The binder covers a patch formed mainly by two stretches of an NlpC/P60 domain-containing protein. One is a loop carrying arginine, tyrosine and lysine, and the other is a run of serine and threonine leading into a strand. The binder is an 80-residue miniprotein that lays two helices across this surface. Nothing here is measured in a lab: both the structures and the verdict on each change are computed.

Target sequence: MKKILLLALLAVFFTSCKSTSTTVSKKESKSENKYVVNHLIEKATDNIGVRYKAGGTSKSGYDCSGLVFTTFQSENITLPRSSYDQAKIGKVIKFNDAKKGDLIFFKTNRSKQINHVGLITEVNSSEIKFVHSSTSKGVIISSTKEAYYQNSFVQINRIVE

Starting binder sequence: SMSEEMRKRMIEMLEMMMDMLADVMQKLHRRRHRVEEMRRRGGGRNAEMYDRMIRRLDRMLEELQKMHDMLFEMVNELEQ

Predicted complex (target, then binder):
């Protein structure tokens, strides 16, 4: 009885998917990009609490660019391994135009080059929150309202439209 | 036991030490990557030399990671 009802529901779902309306194609493309962004954020934040590990790309430990690399790989997007090279990919975005799913880059510890990266999880009027593998705290969410990240901010890049 | 202010200051000091270690490890990792690239392009005649350099860098990274892990555990103990 339950299996027959479930099959009937699946059949209705599949017949609905056979629609050939051309007006849906652009809407589906935007919906797919929103799905990708949400999945990237979900994948990255699932790692909150994982310790920092130089060269790390798994739950045994991540470095900053390793978390981003692994997260984007889950959507078949292969980024360069280093944060410095990741900063060269995609489109540079003004701070006030940032969206969740964008990458945010920093120069920490008086570095002359970009050496830190996070994935933006939330944008408010003057605050950007991002998930990253902190060198001292492991995978956490931090904010551009924290002086450390405010003073070390360099740029934001969009990979997924 | 330790006052709340002293505990917070100790945690901040340990975290600063962890950040300094991570900075050194990141620099060593970049050097390791460059040596791998040289081995891949230069090949045969120098392969043994590059392999020795990579092994040395890997040992240094492992030792630094052990120290970093120890500091991380100390912070966790202080935070409960």
């Amino acid at each position: 009885m339950k299996k027959i009802l479930l099959l009937a529901l699946l059949a209705v779902f599949f017949t609905s998917c056979k629609s050939t309306s051309t007006t849906v194609s652009k809407k589906e493309s935007k919906s797919e990009n929103k799905y990708v962004v949400n999945h990237l954020i979900e994948k990255a934040t699932d790692n909150i609490g994982v310790r920092y590990k130089a060269g790390g790309t798994s739950k045994s430990g991540y470095d900053c660019s390793g978390l981003v690399f692994t997260t984007f790989q889950s959507e078949n997007i292969t980024l360069p391994r280093s944060s410095y090279d990741q900063a060269k990919i995609g489109k540079v975005i003004k701070f006030n135009d940032a969206k969740k799913g964008d990458l945010i880059f920093f120069k920490t510890n008086r570095s002359k080059q970009i050496n830190h990266v996070g994935l933006i999880t939330e944008v408010n009027s003057s605050e950007i929150k991002f998930v990253h593998s902190s060198t001292s705290k492991g995978v956490i969410i931090s904010s551009t309202k924290e002086a450390y990240y405010q003073n070390s901010f360099v740029q934001i890049n969009r990979i997924v439209e | 036991s330790m006052s709340e202010e002293m505990r917070k200051r100790m945690i901040e000091m340990l975290e600063m030490m962890m950040d300094m270690l991570a900075d050194v490890m990141q620099k060593l990792h970049r050097r390791r990557h460059r040596v791998e690239e040289m081995r891949r392009r230069g090949g045969g005649r120098n392969a043994e030399m590059y392999d020795r350099m990579i092994r040395r860098l890997d040992r240094m990274l492992e030792e630094l990671q052990k120290m970093h892990d120890m500091l991380f555990e100390m912070v966790n103990e202080l935070e409960q």

The first stretch includes target R51, Y52, K53, A54 and G55, and the second runs from S134 to G138. Each mutant is built on, and compared with, the working design, meaning the best one so far. Replacements are always in the binder.

Problem. The first mutant changes E to F at position 15 and D to E at position 19, both in the first helix. E15 rests against target S136 and K137, while D19 hydrogen bonds to target T135 and S136, including the S136 backbone. How does this pair fare?

Solution. It is predicted to be deleterious, and the starting sequence remains the working design. The mutant cannot be placed on the target with confidence, so its contacts are unknown. Phenylalanine removes a negative charge beside a lysine, and glutamate may overshoot the hydrogen bonds that aspartate makes. Either could be responsible.

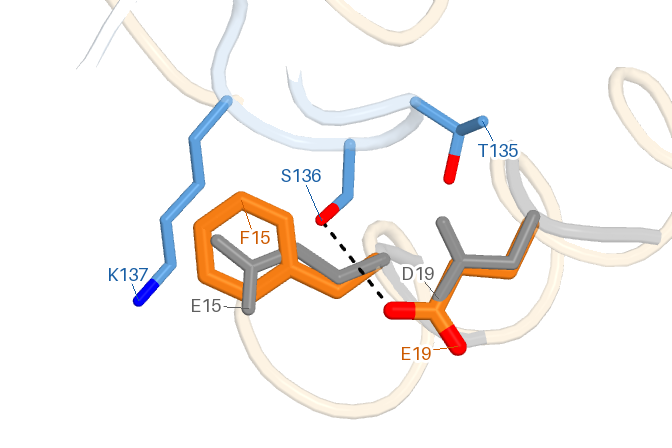
E to F at position 15 and D to E at position 19 near target T135, S136 and K137, with old side chains in gray, new ones in orange and target residues in blue. Each close-up shows one of several predicted models, with close polar atoms joined by dashes; the description keeps to bonds found in a majority of the models.

Problem. Now take D to M at position 19 with A to L at position 22. D19 bonds to target T135 and S136, and A22, a turn further along the helix, lies against target Y52 and T135. What do larger, hydrophobic side chains do here?

Solution. The effect is predicted to be strongly deleterious, and neither replacement is kept. No reliable binding arrangement emerges. Methionine cannot reproduce aspartate's hydrogen bonds, and leucine may crowd the spot where alanine fits, but the two effects cannot be separated.

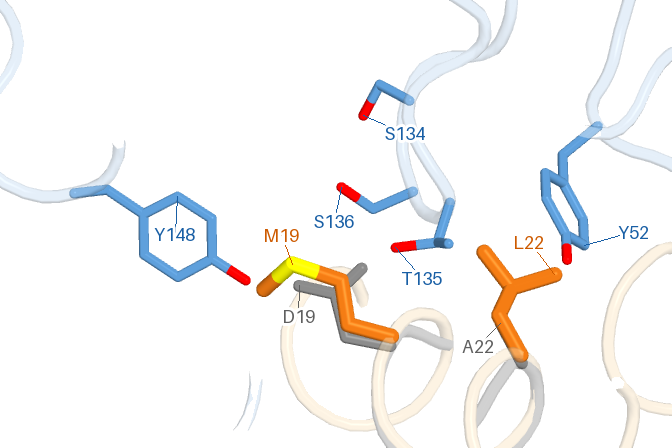
D to M at position 19 and A to L at position 22, overlaid on the earlier design's pose, with target Y52, S134, T135, S136 and Y148.

Problem. In the second helix, Q65 hydrogen bonds to the backbone of target Y52 and A54 and leans on K53. What follows from Q to K at position 65?

Solution. This replacement alone is predicted to be highly deleterious and is dropped. The binder's position becomes uncertain. A glutamine amide can both donate and accept hydrogen bonds, which suits an exposed backbone. Lysine can only donate, and it brings positive charge toward target R51 and K53, so a poorer match on both counts is the likely cause.

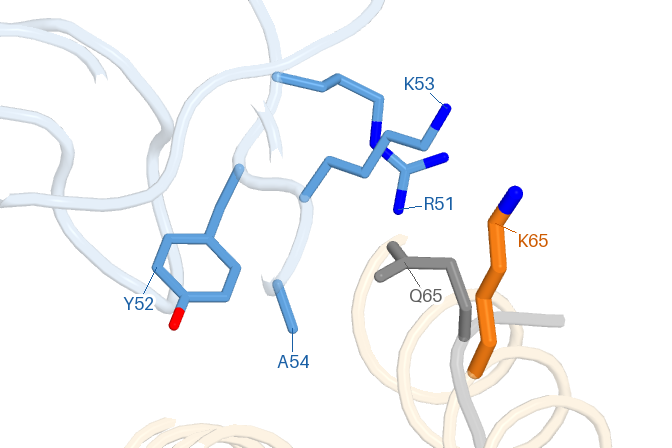
Q to K at position 65, beside target R51, Y52, K53 and A54.

Problem. Consider E to D at position 15 by itself. Glutamate touches target S136 and K137, and aspartate has the same charge with one methylene fewer. Does the length matter?

Solution. Apparently so, because the change is predicted to be deleterious, and E15 stays. The modelled complex is too uncertain to show new contacts. Charge alone is evidently insufficient: the position may need glutamate's reach, or its greater tendency to form a helix.

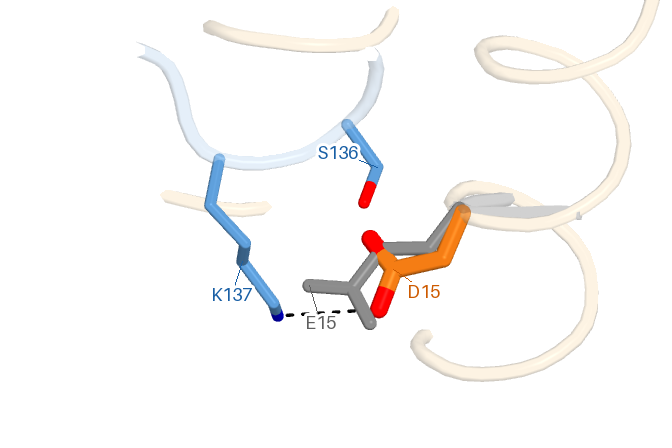
E to D at position 15, with target S136 and K137.

Problem. This mutant combines D to Y at position 19 with H to R at position 29. D19 hydrogen bonds to target T135 and S136, and H29, further down the first helix, touches target G55. What is the net effect?

Solution. The pair is predicted to be neutral, so the working design is unchanged. Y19 lies against T135 and S136 and still hydrogen bonds to S136. R29 touches A54 and G55 but comes near the like charge of target R81. Elsewhere, binder E79 gains a salt bridge with target K137, and binder Q26 loses its hydrogen bond to target Y52. Gains and losses may cancel. Position 19 can thus hold a large residue, at least in this pairing, perhaps because tyrosine preserves a bond to S136.

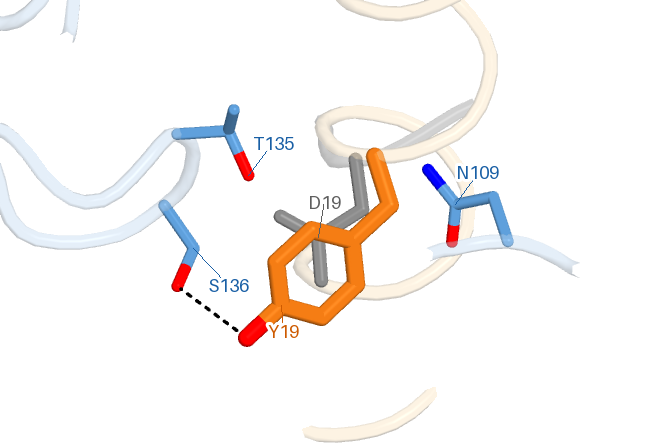
D to Y at position 19, with target N109, T135 and S136.

Problem. Binder M25 rests on target A54, and binder Q65 bonds to the backbone of the same loop while touching K53. What happens with M to L at position 25 and Q to A at position 65?

Solution. A strongly deleterious effect is predicted, with no dependable placement on the target, and both are discarded. Alanine has no side-chain group for hydrogen bonding, so the result fits the idea that the amide at 65 matters. The branched leucine could also contribute.

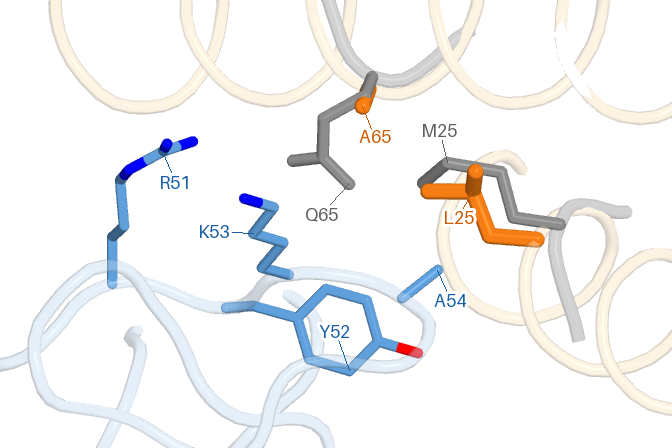
M to L at position 25 and Q to A at position 65, superposed on the earlier design's pose, with target R51, Y52, K53 and A54.

Problem. Next come A to Q at position 22 and F to I at position 72. A22 sits against target Y52 and T135, and F72, in the second helix, lies against target R51. How does the interface respond?

Solution. The mutant is predicted to be highly deleterious and is set aside. Its contacts cannot be read reliably. Glutamine may be too large for position 22, as leucine may have been, while isoleucine gives up a flat aromatic face of the kind that suits arginine. Neither explanation is tested separately.

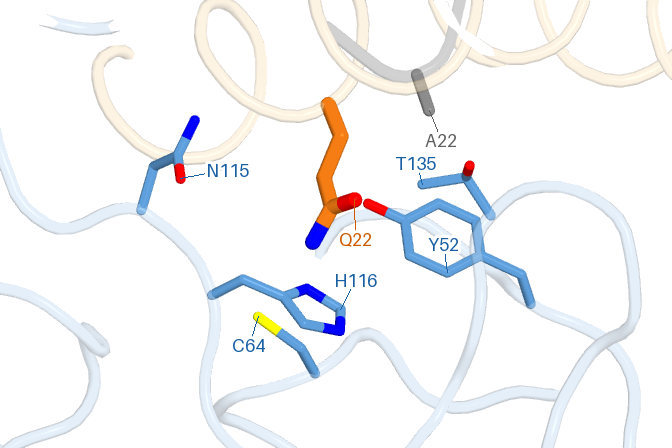
A to Q at position 22, among target Y52, C64, N115, H116 and T135.

Problem. M18, in the first helix, touches target S136. Is M to I at position 18, one hydrophobic residue for another, an even trade?

Solution. No, it is predicted to be strongly deleterious, and M18 is retained. The binder no longer finds a well-defined position. Methionine is long and flexible, whereas isoleucine branches next to the backbone, so it may fail to reach S136 or may disturb the fit between the helices.

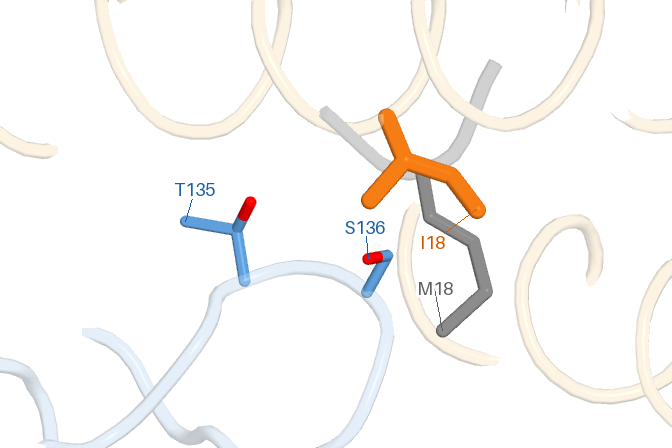
M to I at position 18, near target T135 and S136.

Problem. Suppose the hydrophobic and acidic neighbours trade character, through M to D at position 18 and D to L at position 19. M18 contacts target S136, and D19 bonds to T135 and S136. What results?

Solution. The prediction is again strongly deleterious, without a trustworthy complex, and the working design stands. Aspartate, like isoleucine, lacks methionine's reach, and leucine offers no side-chain hydrogen bonds. Both plausibly hurt, in unknown proportion.

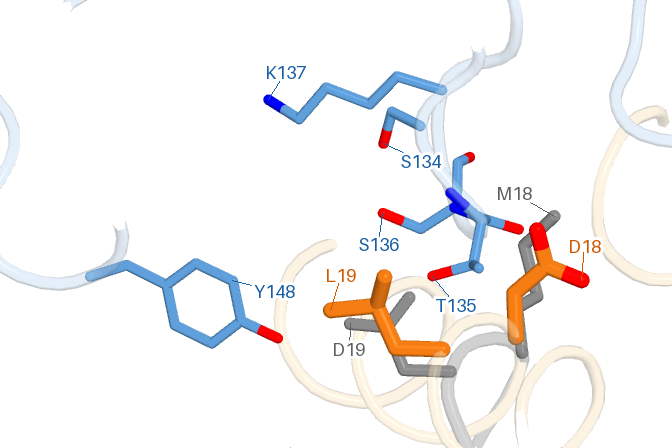
M to D at position 18 and D to L at position 19, laid onto the earlier design's pose, with target S134, T135, S136, K137 and Y148.

Problem. Binder Q26 hydrogen bonds to target Y52, and binder D69 forms a salt bridge with target R51. What comes of Q to Y at position 26 together with D to W at position 69?

Solution. These are predicted to be highly deleterious together, and neither is carried forward. How the mutant would sit is unclear. Tryptophan cannot supply a negative partner for R51, and tyrosine may be too bulky to reproduce glutamine's bond, though the blame cannot be assigned.

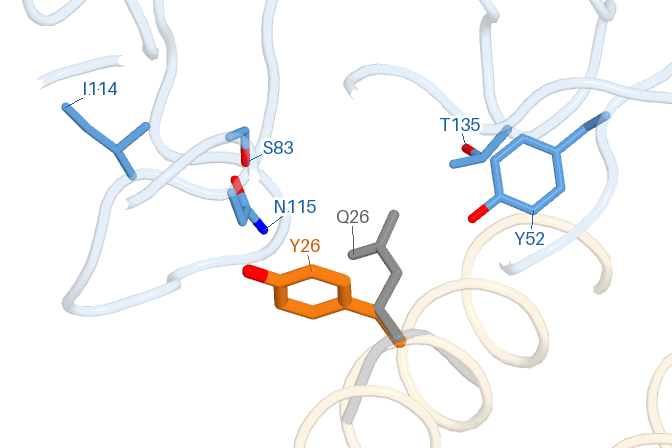
Q to Y at position 26, overlaid on the earlier design's pose, with target Y52, S83, I114, N115 and T135.

Problem. D23, in the first helix, only grazes target N109. What does D to Y at position 23 do?

Solution. It is predicted to be beneficial, and Y23 enters the working design. The tyrosine makes no consistent contact with the target, so the contacts do not explain the gain. Removing an aspartate from mid-helix might steady the binder, but that is conjecture.

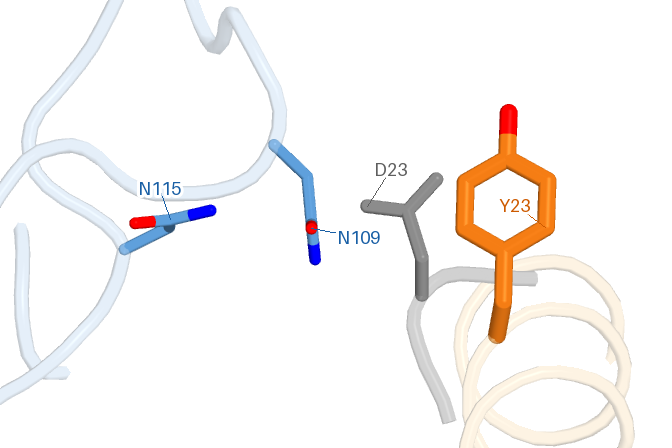
D to Y at position 23, with target N109 and N115.

Problem. Now change N to G at position 46, in the loop between the helices, and E to K at position 79, near the end of the second helix. Neither old residue has a persistent contact with the target. Does the prediction move?

Solution. It does: the pair is predicted to be beneficial, and both join the working design. G46 and K79 also lack persistent target contacts, leaving no direct explanation. Glycine may ease the turn, or lysine may alter the binder's charge balance favorably, and neither can be credited alone.

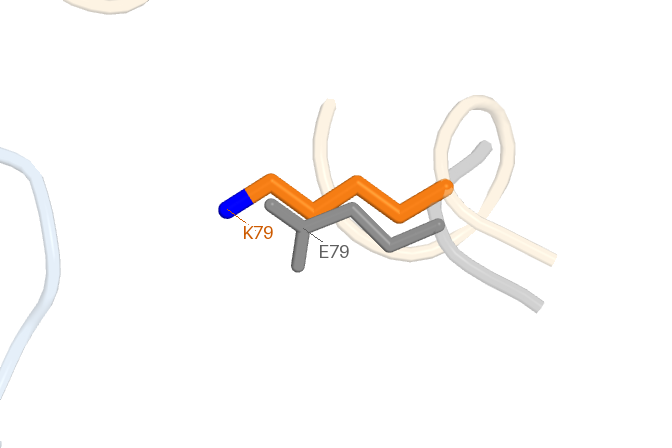
E to K at position 79, with no target residue close enough to be drawn.

Problem. This mutant carries M to R at position 20 and H to W at position 68. M20 has no regular contact with the target. H68, in the second helix, lies against target Y52 and hydrogen bonds to the T135 backbone. What should we expect?

Solution. The combination is predicted to be beneficial and becomes the working design. R20 still makes no regular contact. W68 keeps the backbone bond and spreads over target R51, Y52, T135 and S136, bridging the two stretches. Binder M25 now meets Y52, Q65 meets R51 and F72 meets K137, while D19 gives up a bond to S136 and Q65 its bond to the A54 backbone. Tryptophan has a ring NH, as histidine does, on a much broader surface. That makes it the likelier source of the gain, although no mutant separates it from R20.

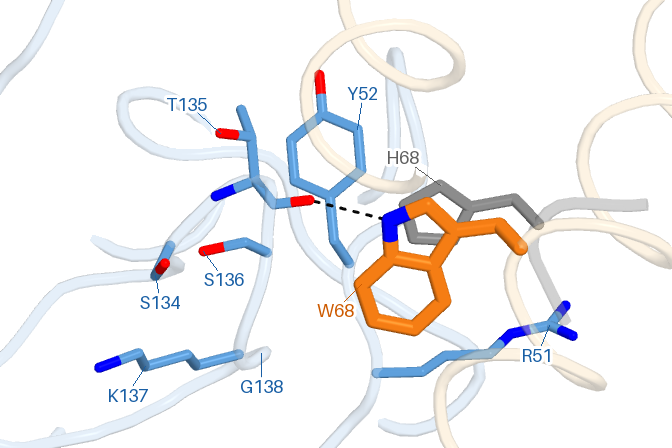
H to W at position 68, with target R51, Y52 and S134 through G138.

Problem. In the working design, D69 both touches target R51 and forms a salt bridge with it. What is the effect of D to E at position 69?

Solution. Although the charge is conserved, the replacement is predicted to be strongly deleterious, and D69 stays. The binder's placement becomes unreliable. The extra methylene probably puts the carboxylate in the wrong place for R51.

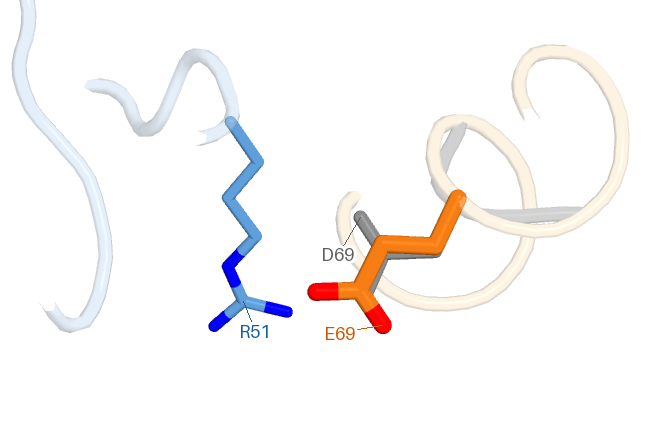
D to E at position 69, superposed on the earlier design's pose, with target R51.

Problem. Take D to E at position 69 again, now with H to Q at position 33. D69 pairs with target R51, while H33, in the first helix, has no lasting target contact. How does this compare with the working design?

Solution. It too is predicted to be strongly deleterious and is not kept. The binder shifts on the target. E69 touches K137 and forms a salt bridge there instead, Q33 touches target E42 and bonds to the backbone of N38 and E42, and binder Q65 loses R51. The new contacts apparently do not make up for the original arrangement, which supports the idea that aspartate at 69 helps hold it.

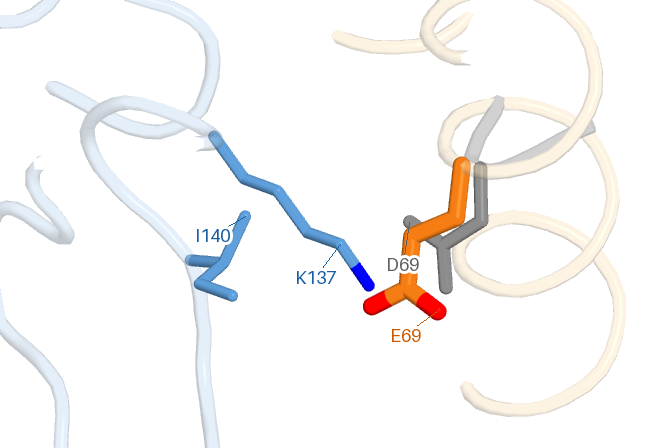
D to E at position 69, with the old binder laid onto the new pose and target K137 and I140 drawn.

The best design overall is the working design carrying M to R at position 20, D to Y at position 23, N to G at position 46, H to W at position 68 and E to K at position 79. It is predicted to be far better than the start, with a confidently modelled interface.

Final binder sequence: SMSEEMRKRMIEMLEMMMDRLAYVMQKLHRRRHRVEEMRRRGGGRGAEMYDRMIRRLDRMLEELQKMWDMLFEMVNELKQ

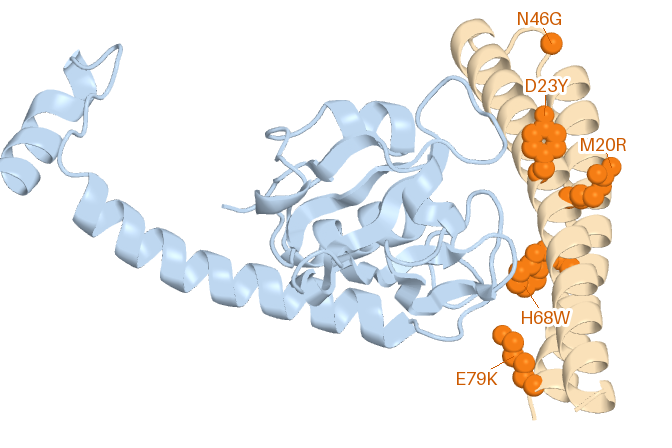
The whole final complex, with the target in pale blue, the binder in pale orange and side chains that differ from the start as orange spheres.

What does this target want from a binder? On the second helix, the predictions favor glutamine at 65 to bond with the backbone of target Y52 and a short acid, aspartate, at 69 to pair with R51. Between them they favor a broad aromatic that can donate a hydrogen bond, tryptophan at 68, reaching from R51 and Y52 to T135 and S136, though it is tested only alongside R20. On the first helix they favor glutamate at 15, which forms a salt bridge with target K137 in the final design, and flexible methionine at 18 against S136.

Evidence from paired replacements is weaker. It points to a hydrogen-bonding residue at 19 for target T135 and S136, small alanine at 22, and methionine at 25 and glutamine at 26 against Y52. It also supports phenylalanine at 72, which ends up against K137. Binder H29 completes the interface at target A54 and G55.

The predictions disfavor lysine at 65 and, less certainly, bulk at 22 or a purely hydrophobic residue at 19. They also warn against swaps that merely look conservative: shortening the acid at 15, lengthening it at 69 or branching the side chain at 18. Once those contacts are preserved, positions with little or no target contact are worth varying, since predicted gains arise there as well.